Binding a DinB family protein with a nanobody

The target is a DinB family protein from Exiguobacterium.

Target sequence: MPDKTNTLHLFSTYLEWLDSLIDIDEATWDTPLATGKWSMKAIILHMTNWDDYLMRETVPALQTGREVVFPEFDAFNQRAIDQVERGISSHDVLAEARSTRQTLIESIERRGTLSADAEATLFHILEEFIEHDRHHEHQIDTFLHRSGQEKPS

Starting nanobody, numbered sequentially along the chain: QVQLQESGGGLVQPGGSLRLSCAASGSIYSIQGRGWYRQAPGKQREQVATITRDGKTNYADSVKGRFTISRDNAKNTVYLQMNSLKPEDTAVYYCNALVMVGMDGRGESWGQGTQVTVSS

This is the structural model for those sequences.
Amino acid sequence: MPDKTNTLHLFSTYLEWLDSLIDIDEATWDTPLATGKWSMKAIILHMTNWDDYLMRETVPALQTGREVVFPEFDAFNQRAIDQVERGISSHDVLAEARSTRQTLIESIERRGTLSADAEATLFHILEEFIEHDRHHEHQIDTFLHRSGQEKPS
Amino acid sequence: QVQLQESGGGLVQPGGSLRLSCAASGSIYSIQGRGWYRQAPGKQREQVATITRDGKTNYADSVKGRFTISRDNAKNTVYLQMNSLKPEDTAVYYCNALVMVGMDGRGESWGQGTQVTVSS
């Protein structure tokens, strides 16, 4: 049963999972998970872009009593594809993902006093994003295992 | 995971009205769109009305002008107002939600359905 401290802890475990990818080779990072699917680069950039959205738009909306509004998903998600096409390295993908998630966690910790409804909304969104993290972590872990690229533990 | 619960079905005379409701719970921020479908005995399920996240609506030709989809974001509920009902509208009505499932694809969640019967 998650409470607020446990939810923030679970949200931060993504950082540990990211660290487990540090020795995966560039060719693997660039390989689509399956025909017509995204690569690890695209998936992790996608997660980073949503973390950035939460930090820039969602937390401020809750702090000021505004409605939380998410963009149309397909158009927003195209950003990660465009970033991969421009040739970002796996090192930079990891660095950006780690920095963005850490900064988002800090902004949530510094959120101040929210209304009861805004506080509940924030933590409901975090729980959804933890499920989203686990989904993508599982996709990538399965791909790496199938490819013979085991993560250091 | 998104759970959907329909309500508001029943028996009504031709020309009558009903309002169906569909409440969503769970991973509601993953929903891109909501809709109503119906299935009469022996027929394929057909789209009746949809509403996108940005509020754009779409209707089957057979219900245009008679049915209206709307939503209440505070209650995570969509409605189907059905006016000028005909015997041909008799069906089980299902709500659905189009859900973004990571980057790998899209999913749908379905309610259990509510019976609408239009009979003299």
């Amino acid at each position: 049963m998650p409470d607020k401290t446990n939810t923030l802890h679970l949200f931060s475990t993504y950082l540990e999972w990211l660290d487990s990818l540090i020795d995966i080779d560039e060719a693997t990072w660039d390989t689509p998970l399956a025909t017509g699917k995204w690569s690890m680069k695209a998936i992790i950039l996608h997660m980073t872009n949503w973390d950035d959205y939460l930090m820039r738009e969602t937390v401020p909306a809750l702090q000021t009593g505004r409605e939380v509004v998410f963009p149309e998903f397909d158009a927003f998600n195209q950003r990660a594809i465009d970033q991969v096409e421009r040739g970002i390295s796996s090192h930079d993908v990891l660095a950006e993902a780690r920095s963005t998630r850490q900064t988002l966690i800090e902004s949530i910790e510094r959120r101040g006093t929210l209304s009861a409804d805004a506080e509940a909304t924030l933590f409901h969104i975090l729980e959804e994003f933890i499920e989203h993290d686990r989904h993508h972590e599982h996709q990538i872990d399965t791909f790496l295992h199938r490819s013979g690229q085991e993560k250091p533990s | 995971q998104v759970q959907l619960q329909e309500s508001g079905g029943g028996l009504v005379q031709p020309g009558g009205s009903l309002r169906l409701s569909c409440a969503a719970s769970g991973s509601i921020y993953s929903i891109q769109g909501r809709g109503w479908y119906r299935q009469a005995p022996g027929k394929q399920r057909e789209q009746v009305a949809t509403i996108t996240r940005d509020g754009k609506t779409n209707y089957a030709d057979s219900v245009k002008g008679r049915f209206t989809i709307s939503r209440d974001n505070a209650k995570n509920t969509v409605y189907l107002q059905m006016n000028s009902l005909k015997p041909e509208d008799t069906a089980v009505y299902y709500c659905n939600a189009l859900v973004m499932v990571g980057m790998d694809g899209r999913g749908e969640s379905w309610g259990q359905g509510t019976q609408v019967t239009v009979s003299s």

All structures and binding outcomes here are computational predictions, and none comes from an experiment.

The first variant changes the nanobody's Ile28 to Thr, in CDR1, and is predicted to bind far more tightly. The starting design cannot be placed reliably on the target, whereas this one can. Thr28 makes no lasting contact itself, so contacts do not explain the gain, though a smaller, more polar side chain may help the loop settle. This variant becomes the baseline.

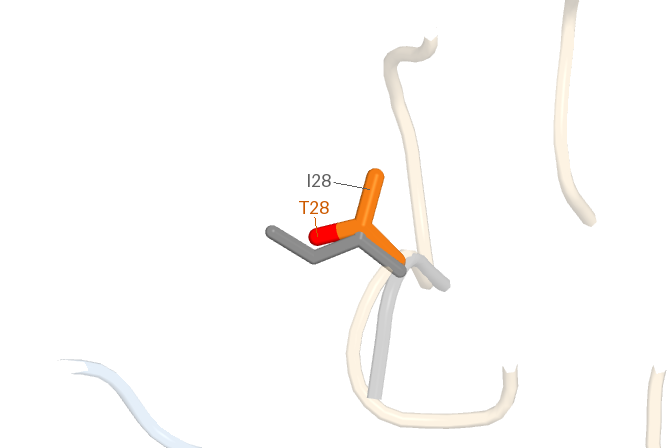
Ile28 to Thr, with the old binder laid onto the new pose and no target residue near enough to draw; close-ups show old side chains in gray, new ones in orange and target residues in blue. In every panel, a dashed line is a polar contact in that particular model; some don't hold up in repeat predictions, and the text doesn't count them.

Changing Arg53 to Asp, in CDR2, makes computed binding go down. The arginine lies against the target's Val69 and Pro71 and hydrogen bonds to the backbone of Phe70. Aspartate keeps none of these contacts, probably because it is too short to reach. Arg53 stays.

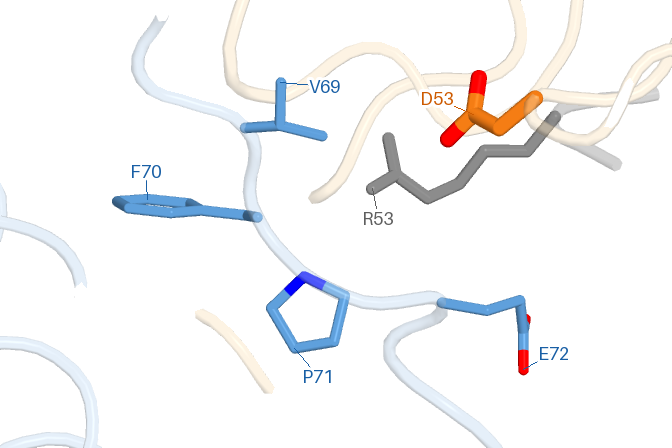
Arg53 to Asp, with target residues Val69, Phe70, Pro71 and Glu72.

In CDR3, Asp104 to Asn is expected to give a weaker binder. Both side chains hydrogen bond to the target's His136, but only aspartate also rests against its Trp38 and His46. The two are nearly the same size, which suggests that the negative charge suits this histidine-rich patch. The baseline keeps Asp104.

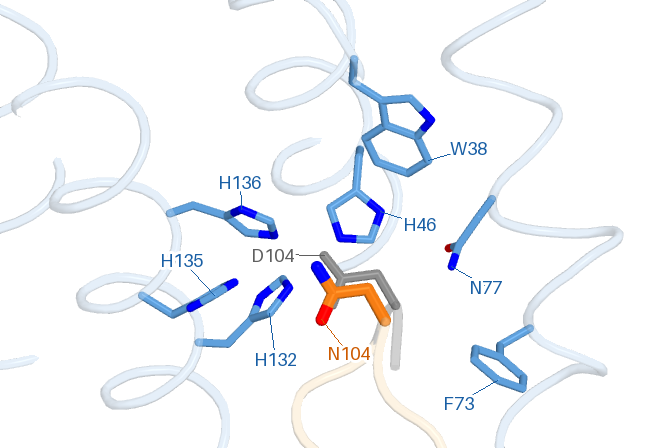
Asp104 to Asn, among target residues including Trp38, His46, His132 and His136.

Arg106 to Trp, also in CDR3, is predicted to be severely damaging. The arginine forms a salt bridge with the target's Asp74, which an uncharged indole ring cannot replace. The nanobody no longer has a well-defined position on the target, and the change is dropped.

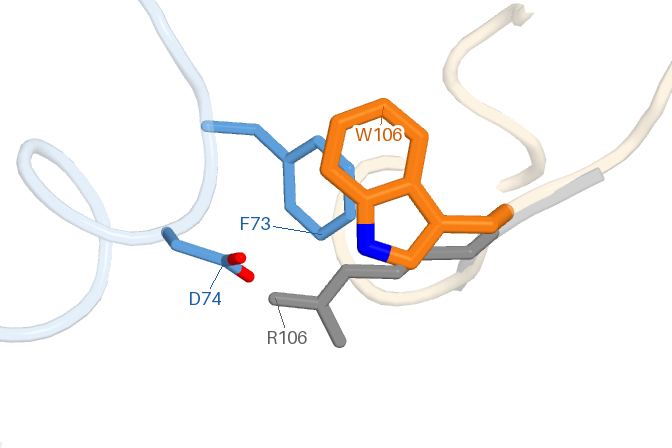
Arg106 to Trp, beside the target's Phe73 and Asp74.

With Val101 changed to Ser in CDR3, the design is far inferior by the score. The valine only brushes the target's Phe73, yet with serine the binding mode becomes uncertain. So light a contact hardly explains the loss; the branched, nonpolar side chain may instead support the loop's shape. Val101 is retained.

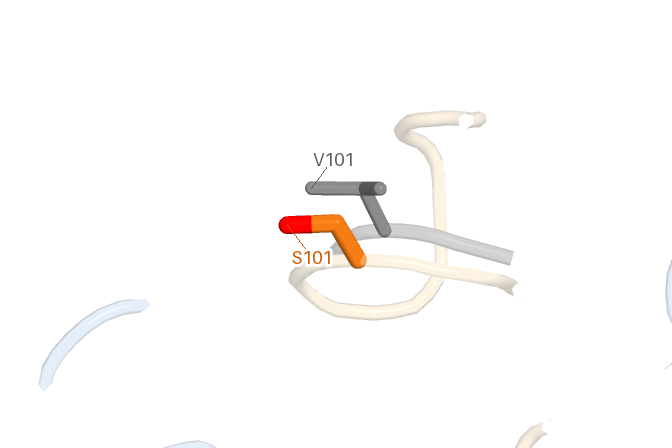
Val101 to Ser, with no target residue close enough to draw.

The next variant changes Arg106 to Ser and is predicted to bind much more weakly. Serine cannot form the salt bridge to the target's Asp74, and no reliable placement emerges. Since a small side chain fares as poorly as a bulky one, the missing charge is the likely common cause. Arg106 remains.

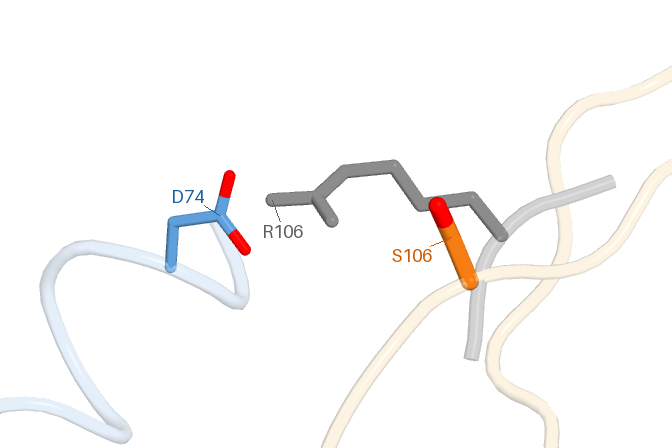
Arg106 to Ser, near the target's Asp74.

Two changes come together, Tyr29 to Leu in CDR1 and Arg106 to His, and computed binding falls sharply. In the baseline, Tyr29 nestles against the target's Val68, Phe70, Ile125 and Glu128. It also hydrogen bonds to Glu128 and pairs backbone to backbone with Phe70. Leucine lacks the ring and hydroxyl, while a short, mostly neutral histidine is a poor substitute in the salt bridge to target Asp74. The complex becomes ill-defined, but the blame cannot be divided between the changes. Neither is kept.

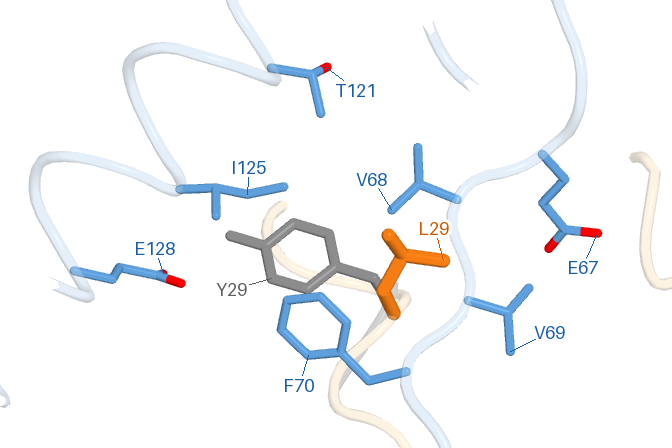
Tyr29 to Leu, with the variant laid onto the earlier design's pose, among target residues including Val68, Phe70, Ile125 and Glu128.

On its own, Tyr29 to Val is expected to make a far weaker binder. Valine is hydrophobic, but it is probably too short to span the target's Val68, Phe70 and Ile125, and its side chain cannot hydrogen bond to Glu128. The model finds no convincing arrangement, so tyrosine stays.

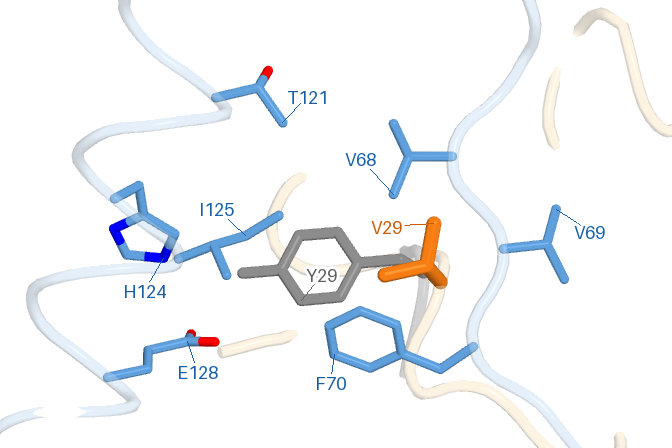
Tyr29 to Val, laid onto the earlier design's pose, with target residues including Val68, Phe70, Ile125 and Glu128.

Changing Gly102 to Leu, in CDR3, sends computed binding steeply down. The glycine backbone hydrogen bonds to the target's His132, whereas the leucine variant has no dependable fit. A greasy, branched side chain may sit badly here or disturb the bend of the loop. The baseline is unchanged.

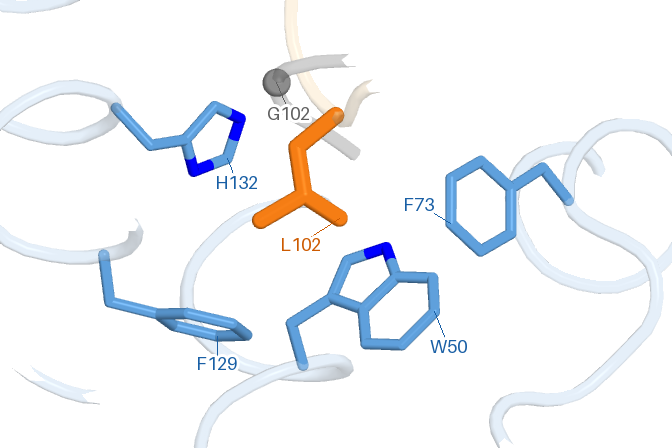
Gly102 to Leu, with the target's Trp50, Phe73, Phe129 and His132.

Gly105 to Arg, further along CDR3, is predicted to be advantageous. Glycine makes no persistent contact, while arginine grazes the target's Phe73 and His135. These touches may help, though they are too light to explain the gain with certainty. Arg105 joins Thr28 in the baseline.

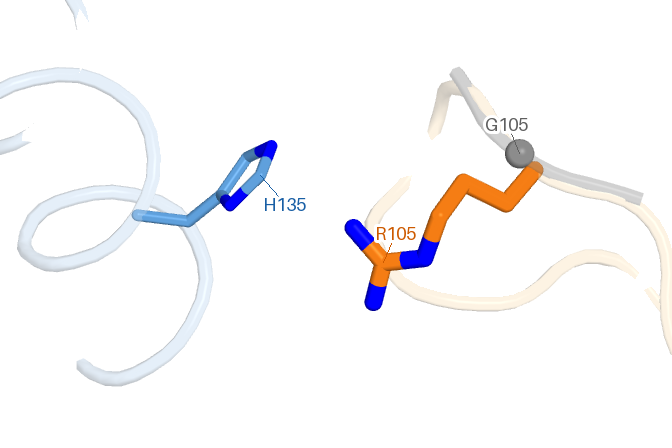
Gly105 to Arg, near the target's His135.

A variant with Tyr29 changed to Thr is predicted to bind far more weakly. In this baseline the tyrosine also leans on the target's Thr121, alongside its earlier contacts. Threonine offers a hydroxyl, but presumably cannot carry it as far as target Glu128 or fill the space of the ring. Its placement on the target is unreliable, and it is set aside.

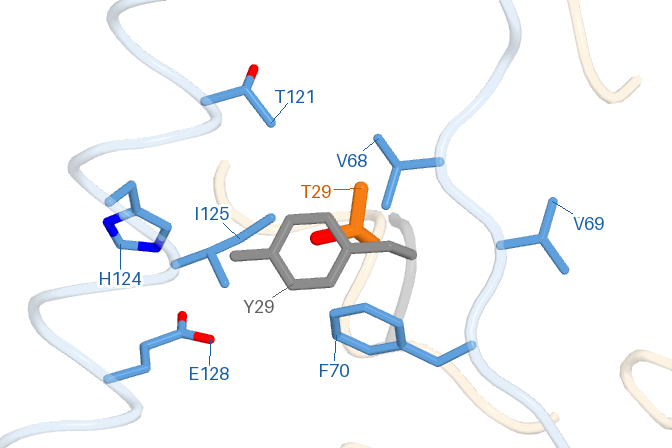
Tyr29 to Thr, among target residues including Phe70, Thr121, Ile125 and Glu128.

Met100 to Ile and Arg106 to Lys, made together in CDR3, give a design that is superior by the score. Like methionine, isoleucine sits against the target's aromatic Trp50, Phe70 and Phe73. Lysine preserves the arginine's packing against Phe73 and its salt bridge to Asp74, consistent with a need for positive charge. Nearby, the nanobody's Asp104 gains hydrogen bonds to the target's His46 and His132, suggesting a better-seated loop. Neither change can be credited alone, and both enter the baseline.

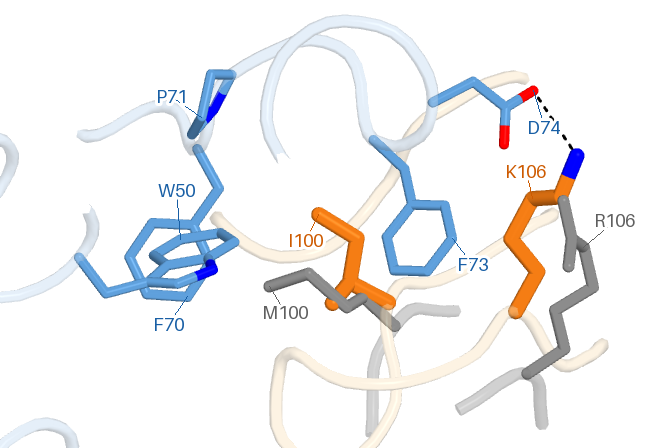
Met100 to Ile and Arg106 to Lys, with the target's Trp50, Phe70, Pro71, Phe73 and Asp74.

When Gly102 is changed to Asn, computed binding goes up. In the current baseline the glycine only skims the target's His132; with asparagine, the backbone hydrogen bond seen earlier returns. Asparagine is polar and adopts glycine-like backbone turns more readily than leucine, which may explain their different outcomes, although they were tried on different baselines. Asn102 is carried forward.

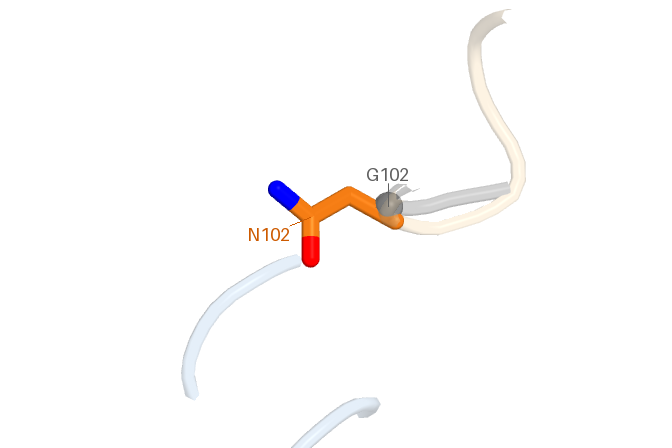
Gly102 to Asn, with no target residue near enough to be shown.

Arg53 to Ala is expected to yield a weaker binder. By now the arginine makes only a glancing contact with the target's Val69. Alanine loses it, and a new contact between the nanobody's Tyr29 and the target's His124 does not compensate. Together with the aspartate result, this suggests that length or positive charge helps here, perhaps because the target's Glu67 and Glu72 are nearby. Arg53 is kept.

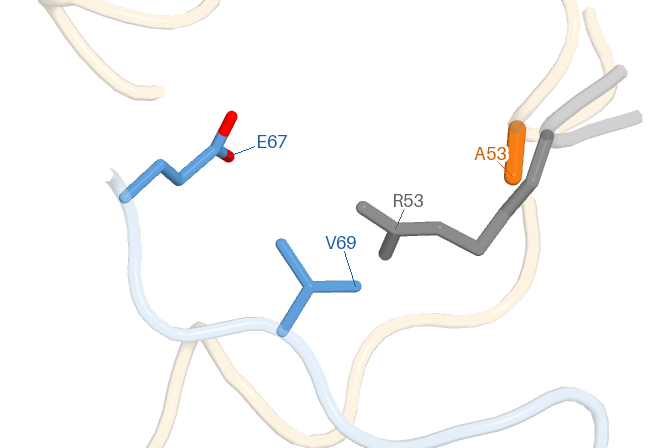
Arg53 to Ala, with the target's Glu67 and Val69.

Changing Tyr29 to Gly is predicted to be highly damaging. The backbone pairing with the target's Phe70 survives, but the packing against Val68, Phe70, Thr121 and Ile125 disappears, as does the hydrogen bond to Glu128. The nanobody's Ser27 and Asn102 also lose their hydrogen bonds to target His124 and His132, respectively, while its Gln32 gains a contact with target Glu72. The tyrosine side chain thus appears to steady the wider interface, and it stays.

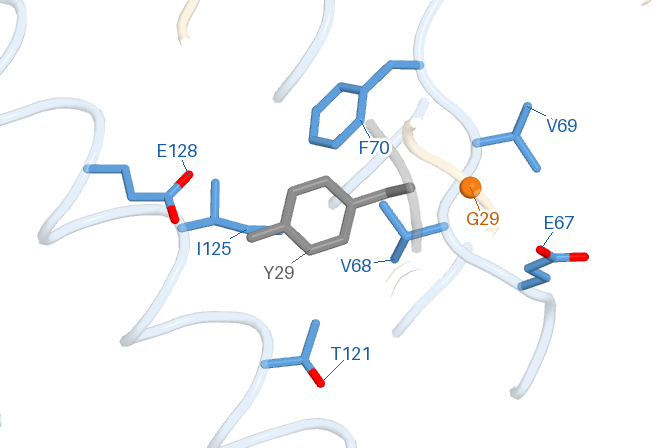
Tyr29 to Gly, among target residues including Val68, Phe70, Thr121, Ile125 and Glu128.

The best design overall carries Ile28 to Thr, Met100 to Ile, Gly102 to Asn, Gly105 to Arg and Arg106 to Lys. It is predicted to bind far more tightly than the starting nanobody, with a confidently modelled interface.

Final sequence: QVQLQESGGGLVQPGGSLRLSCAASGSTYSIQGRGWYRQAPGKQREQVATITRDGKTNYADSVKGRFTISRDNAKNTVYLQMNSLKPEDTAVYYCNALVIVNMDRKGESWGQGTQVTVSS

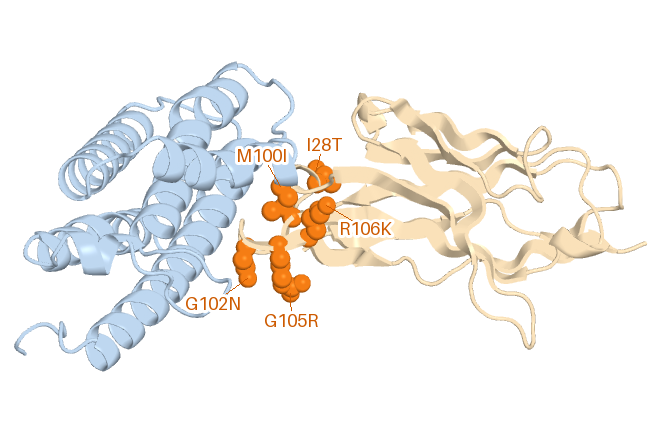
The whole final complex, with the target in pale blue, the binder in pale orange and side chains that differ from the start as orange spheres.

Against this target, the predictions favor an interface carried by CDR1 and CDR3. In CDR1 they favor tyrosine at 29, which covers the target's Val68, Phe70, Thr121 and Ile125 and reaches Glu128, with threonine beside it at 28. The nanobody's Ser27 bonds to target His124 and its Gln32 to the backbone of target Pro71 and Phe73, though neither position was varied.

In CDR3, the models place nonpolar side chains on the target's aromatic surface: Ile100 against Trp50, Phe70 and Phe73, and the unvaried Met103 against Trp50, Phe129 and His132. They favor asparagine at 102, with its backbone bonded to target His132, and aspartate at 104, facing the target's His46, His132 and His136. Position 106 calls for a long, positively charged side chain to pair with target Asp74. Val101, Arg53 and Arg105 are also preferred despite their sparse contacts.

The predictions argue against shrinking Tyr29, removing the charge at 104 or 106, shortening Arg53, and placing serine at 101 or leucine at 102.